Student: How does a nanobody grip a largely helical surface where acidic side chains, which are costly to pull out of water, lie among greasy ones? The target is a plasmid stabilization system protein from Shewanella.

Target sequence: MSVVKLEYTKTFEDTVNSAISHYSQWNEEIAVIERIEAVIDAFEVSVMQNPLSHSLCQELVELGVTQVRHAIKEDFRILYEVSYVSGEVLITVLLFLSQRQSIQNQLINHCLVYK

Starting nanobody: EVQLLESGGGLVQAGDSLRLSCAASGRTDSVRAMGWFRQAPGKEREFVAAIKLRSGVTYYADSVKGRFTISRDNAKNTVYLQMNSLKPEDTAIYYCAASTRLYFLYNNEESGYDYWGQGTQVTVSS

Predicted structure:
Amino acid sequence: MSVVKLEYTKTFEDTVNSAISHYSQWNEEIAVIERIEAVIDAFEVSVMQNPLSHSLCQELVELGVTQVRHAIKEDFRILYEVSYVSGEVLITVLLFLSQRQSIQNQLINHCLVYK
Amino acid sequence: EVQLLESGGGLVQAGDSLRLSCAASGRTDSVRAMGWFRQAPGKEREFVAAIKLRSGVTYYADSVKGRFTISRDNAKNTVYLQMNSLKPEDTAIYYCAASTRLYFLYNNEESGYDYWGQGTQVTVSS
């Protein structure tokens, strides 16, 4: 029925690359990439079926950002937002984080603007 | 090495439908995504549609959104492009492309694809 479109930000790509570099210090790079890819694939399946299937990121809600959702899988979070334009659903994928990373520090480090 | 074989092109009338197929062979376990590009006479080759083979996530150019549908049959290593409501502007050579990147985040650039088919002609007359 509705057309669902996924877009990935440069910041998401950068944070994926940073996670790969970080975990490859203690693991085979291929295995790290395959694990991260599986997390991204599972995320994509869930949001293409239901864009609103994951809760709002409460840490960001507390900072006044009320449109960012987070999908949690294994040790990772994927932050995204959903927009509605001309009958289309647009999912904008913003950040790839480990569960231990501070969202505030990652916003500062990557100069994220929630819009 | 991956080989891609397109089929299903032809001559049709405006408003008709046509289904393209692309069968992958060879080292297909390395293929992460497949897609379609097209090139009209005198124009640059442009992105049409793509699908990630594991997740099933699809991407479409704005010019075909709502009219074209990409789908997959992983058991046959084949992707399909269902083209409905065809227009003369859709006339082009359609190329199948495959990406073997370990992760694949977006797909509207030719540089993201490692293997290419020879193309199949689609002609839409008014």

Tutor: It has to make burying that surface worth the cost. Everything said here about structures and binding outcomes is computed, not measured. The starting nanobody has no reliable predicted placement, so its residues have no contacts to cite. Numbering runs sequentially along each chain, without an antibody scheme.

Student: Is V57E+Y103F, in binding loops CDR2 and CDR3, an upgrade over this starting baseline?

Tutor: No, it's a predicted downgrade. The mutant has no dependable pose either, so contacts can't say why.

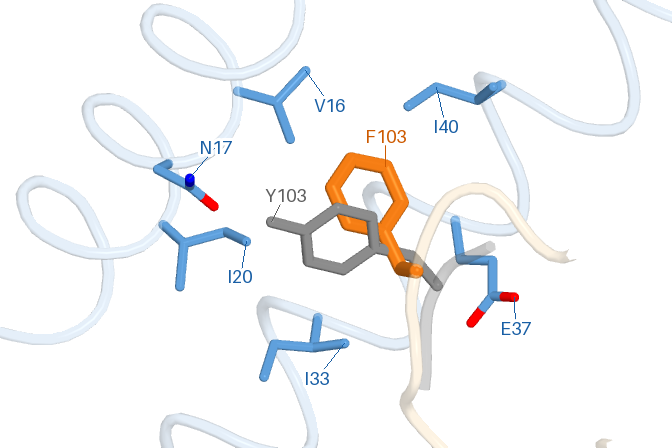
Y103F near target Val16, Ile20 and Glu37, with the old side chain gray, the new one orange and target residues blue. Here and below, any dashes link polar atoms that lie close in one sampled model; only those that persist from model to model count as bonds in the text.

Student: Is R101Y+Y103L, both in CDR3, predicted to be an improvement?

Tutor: No, roughly equal. With a positive charge removed, placement stays uncertain.

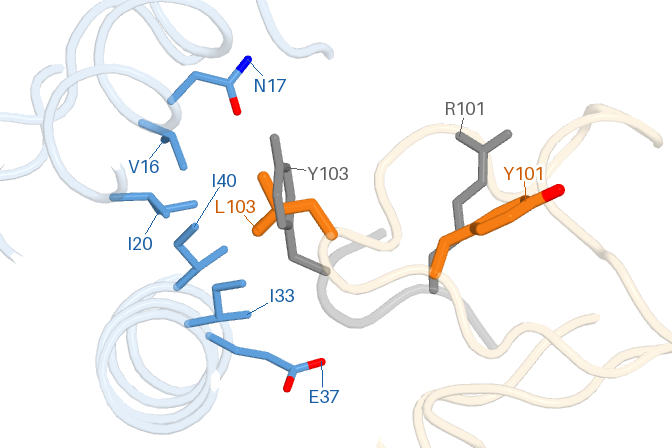
R101Y+Y103L with target Val16, Ile33 and Glu37.

Student: Would D29F+K52R, in CDR1 and CDR2, bind any differently?

Tutor: Yes, more weakly, as modelled, with no trustworthy interface to explain it.

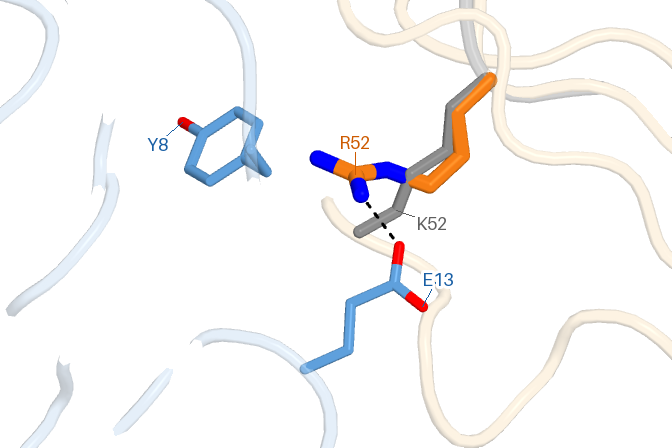
K52R with target Tyr8 and Glu13, the old binder overlaid on the new pose.

Student: What's the verdict on L105D in CDR3?

Tutor: Neutral. Predicted binding is about the same, and the pose remains unresolved.

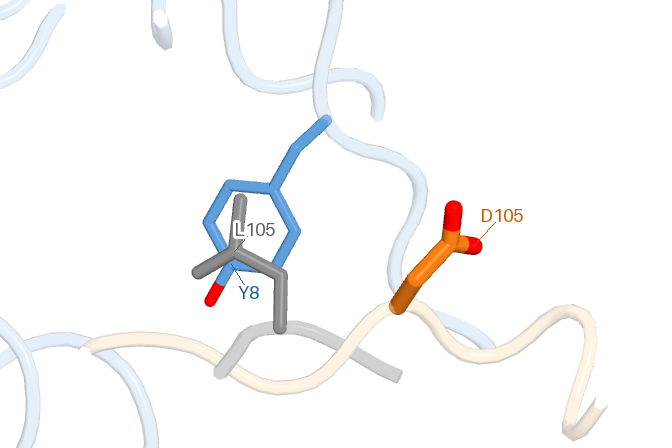
L105D with target Tyr8, the old binder overlaid on the new pose.

Student: Is F104N+L105I, in the same loop, an upgrade?

Tutor: No, it's a computed sideways move. With neither design settling into place, that says little about either side chain.

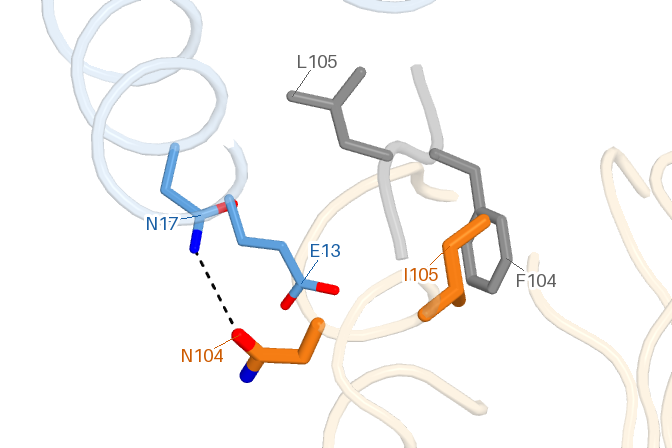
F104N+L105I with target Glu13 and Asn17, the old binder overlaid on the new pose.

Student: Does S55Q+Y103H, in CDR2 and CDR3, improve on the baseline?

Tutor: No, the prediction is a step backward, again without contacts firm enough to interpret.

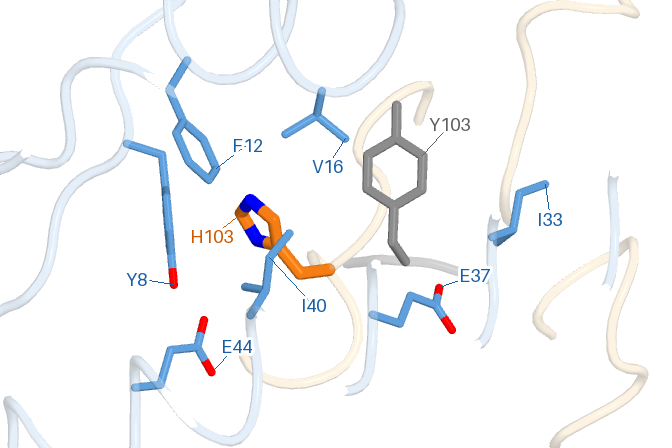
Y103H with target Phe12, Val16, Glu37 and Ile40.

Student: Would R32P+K52L, in CDR1 and CDR2, change binding?

Tutor: Yes, it's expected to weaken. Losing two positive charges might hurt against an acidic site, but no reliable pose backs that guess.

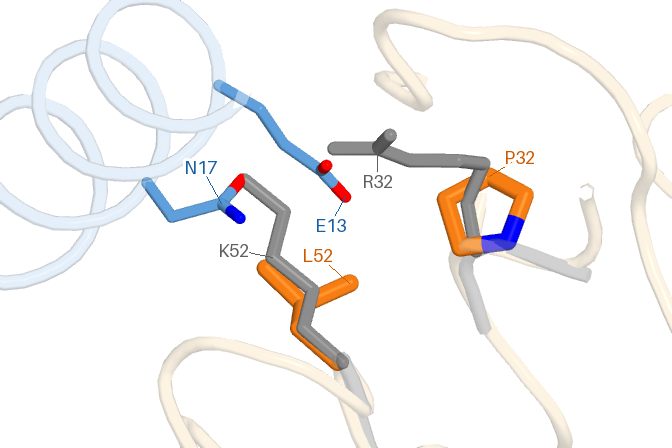
R32P+K52L with target Glu13 and Asn17, the old binder overlaid on the new pose.

Student: What's the verdict on S55L+Y103R?

Tutor: Unfavourable, with weaker predicted binding and no settled placement. Adding positive charge evidently guarantees nothing.

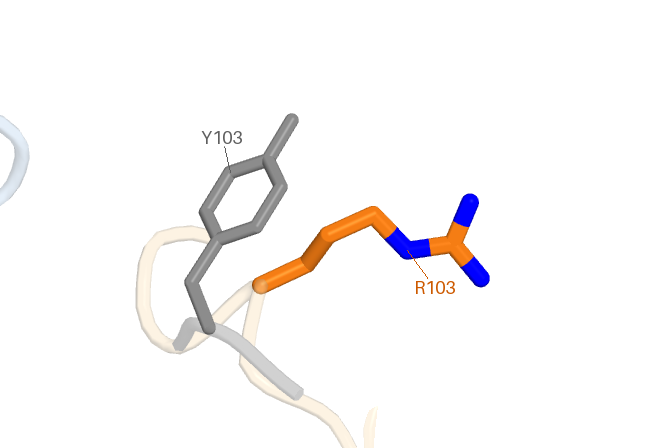
Y103R, the old binder overlaid on the new pose, with no target residue near enough to draw.

Student: Is N107R, in CDR3, an upgrade over the starting design?

Tutor: Yes, a large predicted upgrade, and it becomes the baseline. The nanobody now takes a defined pose, with its Arg107 forming a salt bridge to target Glu13. This edit stands alone, so it earns the credit. Arginine probably supplies the reach and charge that asparagine lacks.

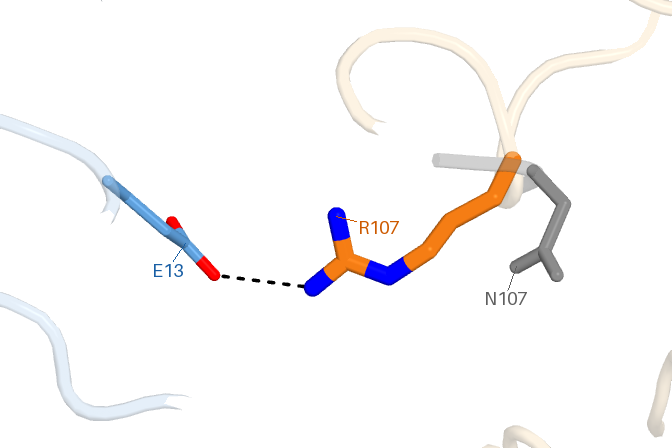
N107R with target Glu13, the old binder overlaid on the new pose.

Student: In that pose, binder Ser55 rests against target Glu44 and Val45, and binder Tyr103 grazes target Glu37. Is S55R+Y103D an improvement?

Tutor: No, a big step backward in the predictions, and the pose becomes unreliable. Arginine may be too bulky for serine's spot, or aspartate may repel the target's Glu37.

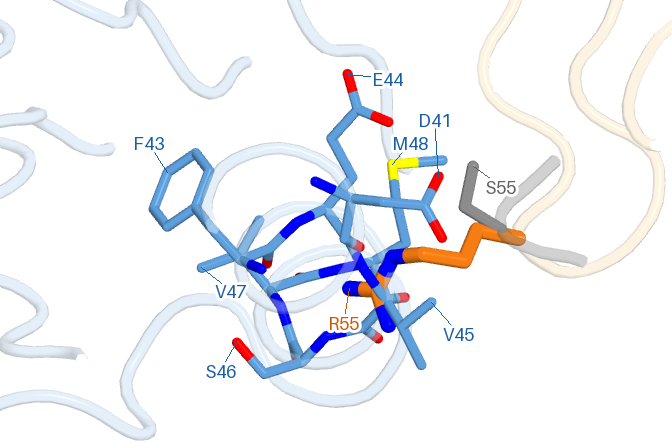
S55R with target Asp41, Glu44, Val45 and Met48, the mutant overlaid on the baseline pose.

Student: Binder Lys52 forms salt bridges with target Asp41 and Glu44, while binder Arg54 pairs with that same aspartate and leans on target Val45. Would K52L+R54V+S55G bind differently?

Tutor: Yes, far more weakly, by prediction, with no clear placement. Removing CDR2's salt bridges is the likely cause, though glycine could also loosen the loop.

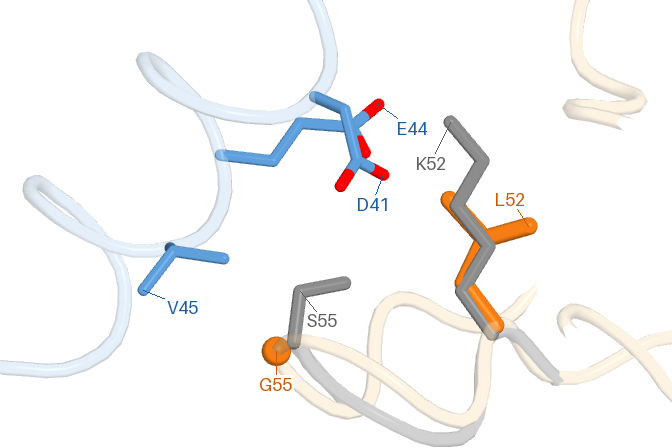
K52L+S55G with target Asp41, Glu44 and Val45, the mutant overlaid on the baseline pose.

Student: Binder Phe104 nestles among target Tyr8, Phe12, Glu13 and Ile40, its backbone hydrogen-bonded to target Glu37. Binder Tyr106 just brushes target Ile33. What's the verdict on S55T+F104Y+Y106D?

Tutor: Very unfavourable: modelled binding is much weaker and the pose uncertain. A hydroxyl may be unwelcome in the greasy patch, the new acid may be repelled, or threonine may crowd its neighbours. This mutant can't separate those possibilities.

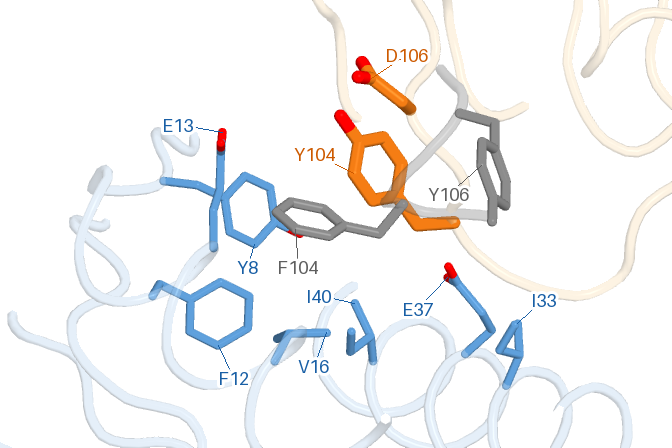
F104Y+Y106D with target Tyr8, Phe12, Ile33 and Ile40, the mutant overlaid on the baseline pose.

Student: S55A+R107F replaces the serine beside target Glu44 and the arginine paired with target Glu13. Is it an upgrade?

Tutor: No, a severe predicted downgrade, without a dependable pose. Phenylalanine can't form the salt bridge, which plausibly explains much of it, but the serine's lost hydroxyl may matter too.

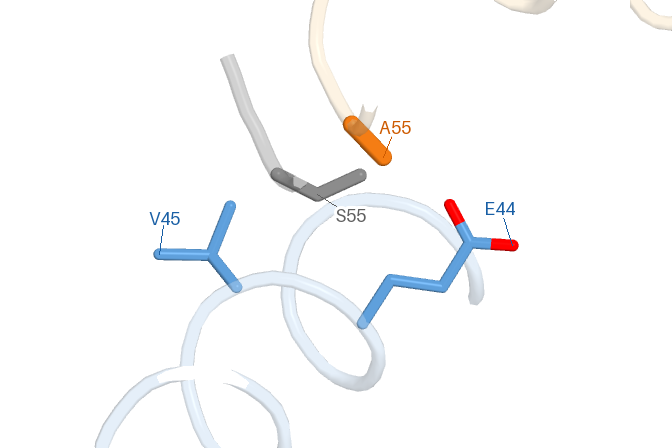
S55A with target Glu44 and Val45.

Student: Binder Gly56 skims target Met48. Binder Leu105 lies against target Val16, with a backbone hydrogen bond to target Glu37. Is G56I+L105N an improvement?

Tutor: No, a long step backward, as computed. The nanobody sits differently, its Ile56 finding no steady partner and its Asn105 only grazing target Glu7 and Tyr8. Lost hydrophobic contact or new bulk in CDR2 could be responsible.

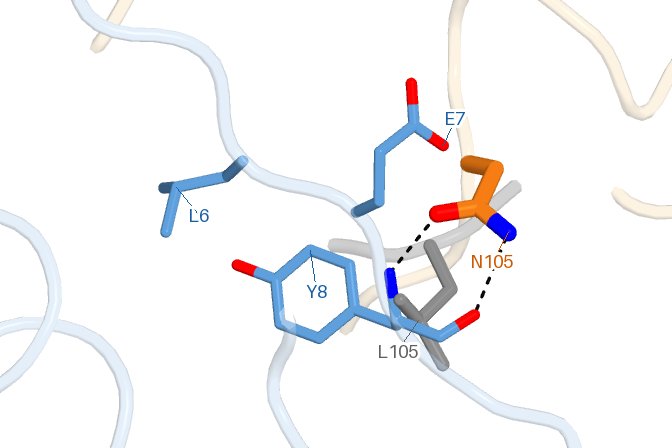
L105N with target Leu6, Glu7 and Tyr8, the old binder overlaid on the new pose.

Student: Binder Arg32 has no consistent target contact, while binder Leu102 and Tyr103 only brush target Glu37. Would R32K+L102A+Y103P bind differently?

Tutor: Yes, much more strongly in the predictions, so all three edits join the baseline. The contacts don't explain it: the new lysine has no steady partner, and the alanine and proline still just graze that glutamate. Perhaps proline stiffens CDR3 in a useful shape, but no edit is tested alone.

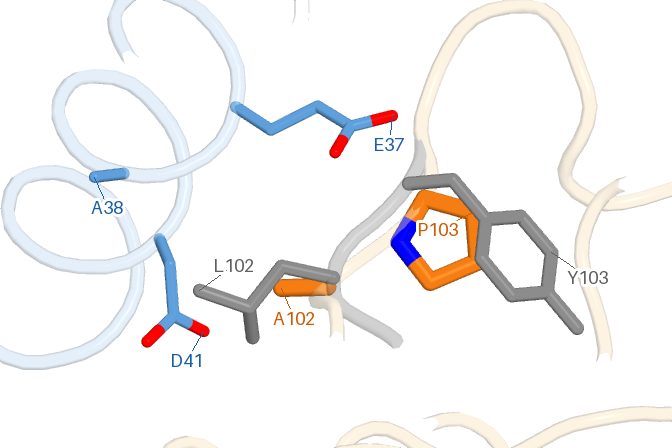
L102A+Y103P with target Glu37, Ala38 and Asp41.

Student: Binder Tyr106 lightly touches target Ile33, and binder Asn108 has no regular partner. What's the verdict on Y106S+N108D?

Tutor: Favourable: predicted binding improves, and both edits carry forward. Binder Ser106 skims target Glu37, and binder Asp108 makes no steady contact. Elsewhere, binder Arg101 gains a salt bridge to target Glu37, while binder Tyr59 and Leu105 lose their packing against target Tyr8 and Ile20, respectively. The loop may resettle so that the new charge pair outweighs those losses.

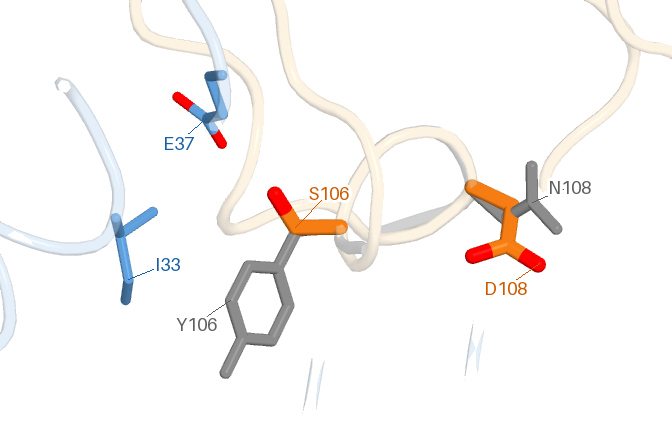
Y106S+N108D with target Ile33 and Glu37.

Student: Binder Ser55 hydrogen-bonds to target Glu44 here, binder Pro103 grazes target Glu37, and binder Arg107 still pairs with target Glu13. Is S55Y+P103L+R107L an upgrade?

Tutor: No, a steep predicted downgrade, with no reliable placement. It removes a salt bridge, puts a large ring in serine's place and gives up proline's rigidity, any of which might hurt.

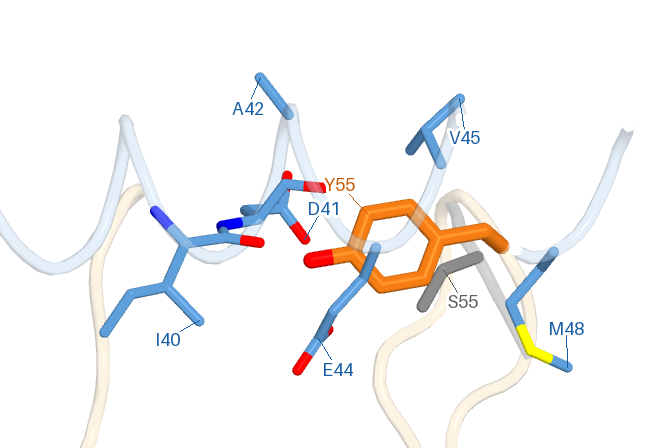
S55Y with target Asp41, Glu44, Val45 and Met48, the mutant overlaid on the baseline pose.

Student: Which design comes out best overall?

Tutor: The one carrying R32K+L102A+Y103P+Y106S+N107R+N108D. Its interface is confidently modelled, and it is predicted to bind far better than the start.

Final sequence: EVQLLESGGGLVQAGDSLRLSCAASGRTDSVKAMGWFRQAPGKEREFVAAIKLRSGVTYYADSVKGRFTISRDNAKNTVYLQMNSLKPEDTAIYYCAASTRAPFLSRDEESGYDYWGQGTQVTVSS

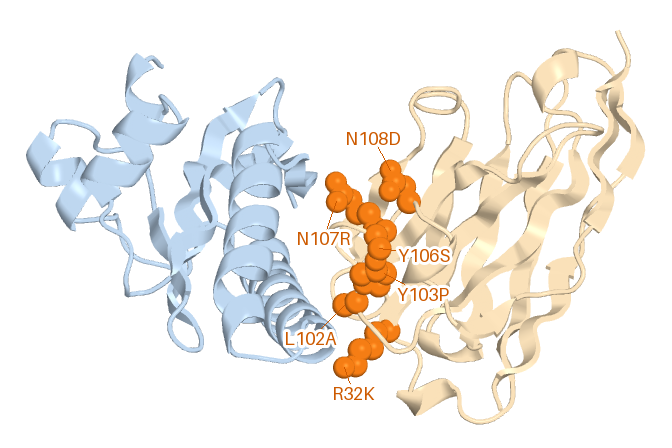
The whole final complex, with the target pale blue, the binder pale orange and side chains that differ from the start as orange spheres.

Student: So what does this target want from a binder?

Tutor: The predictions favour well-placed positive charges around a hydrophobic centre. Binder Arg107 pairs with target Glu13, and it is the only gain traced to a single edit. Binder Lys52, Arg54 and Arg101 pair with target Glu44, Asp41 and Glu37, respectively. At the centre, the binder's aromatic Phe104 sits among target Tyr8, Phe12, Glu13, Val16 and Ile40, and its aliphatic Leu105 covers target Glu13, Val16 and Asn17. In CDR2, the small, polar Ser55 hydrogen-bonds to target Glu44, while binder Val57 lies against that glutamate and target Met48.

They also favour compact residues at binder positions 102, 103 and 106. Once the pose is established, they argue against removing the salt bridges, enlarging binder positions 55 and 56, or making 104 and 105 more polar, though all of that comes from combined edits. Placement appears to count for more than net charge, since the best design gains an acid, at a position with no steady target contact.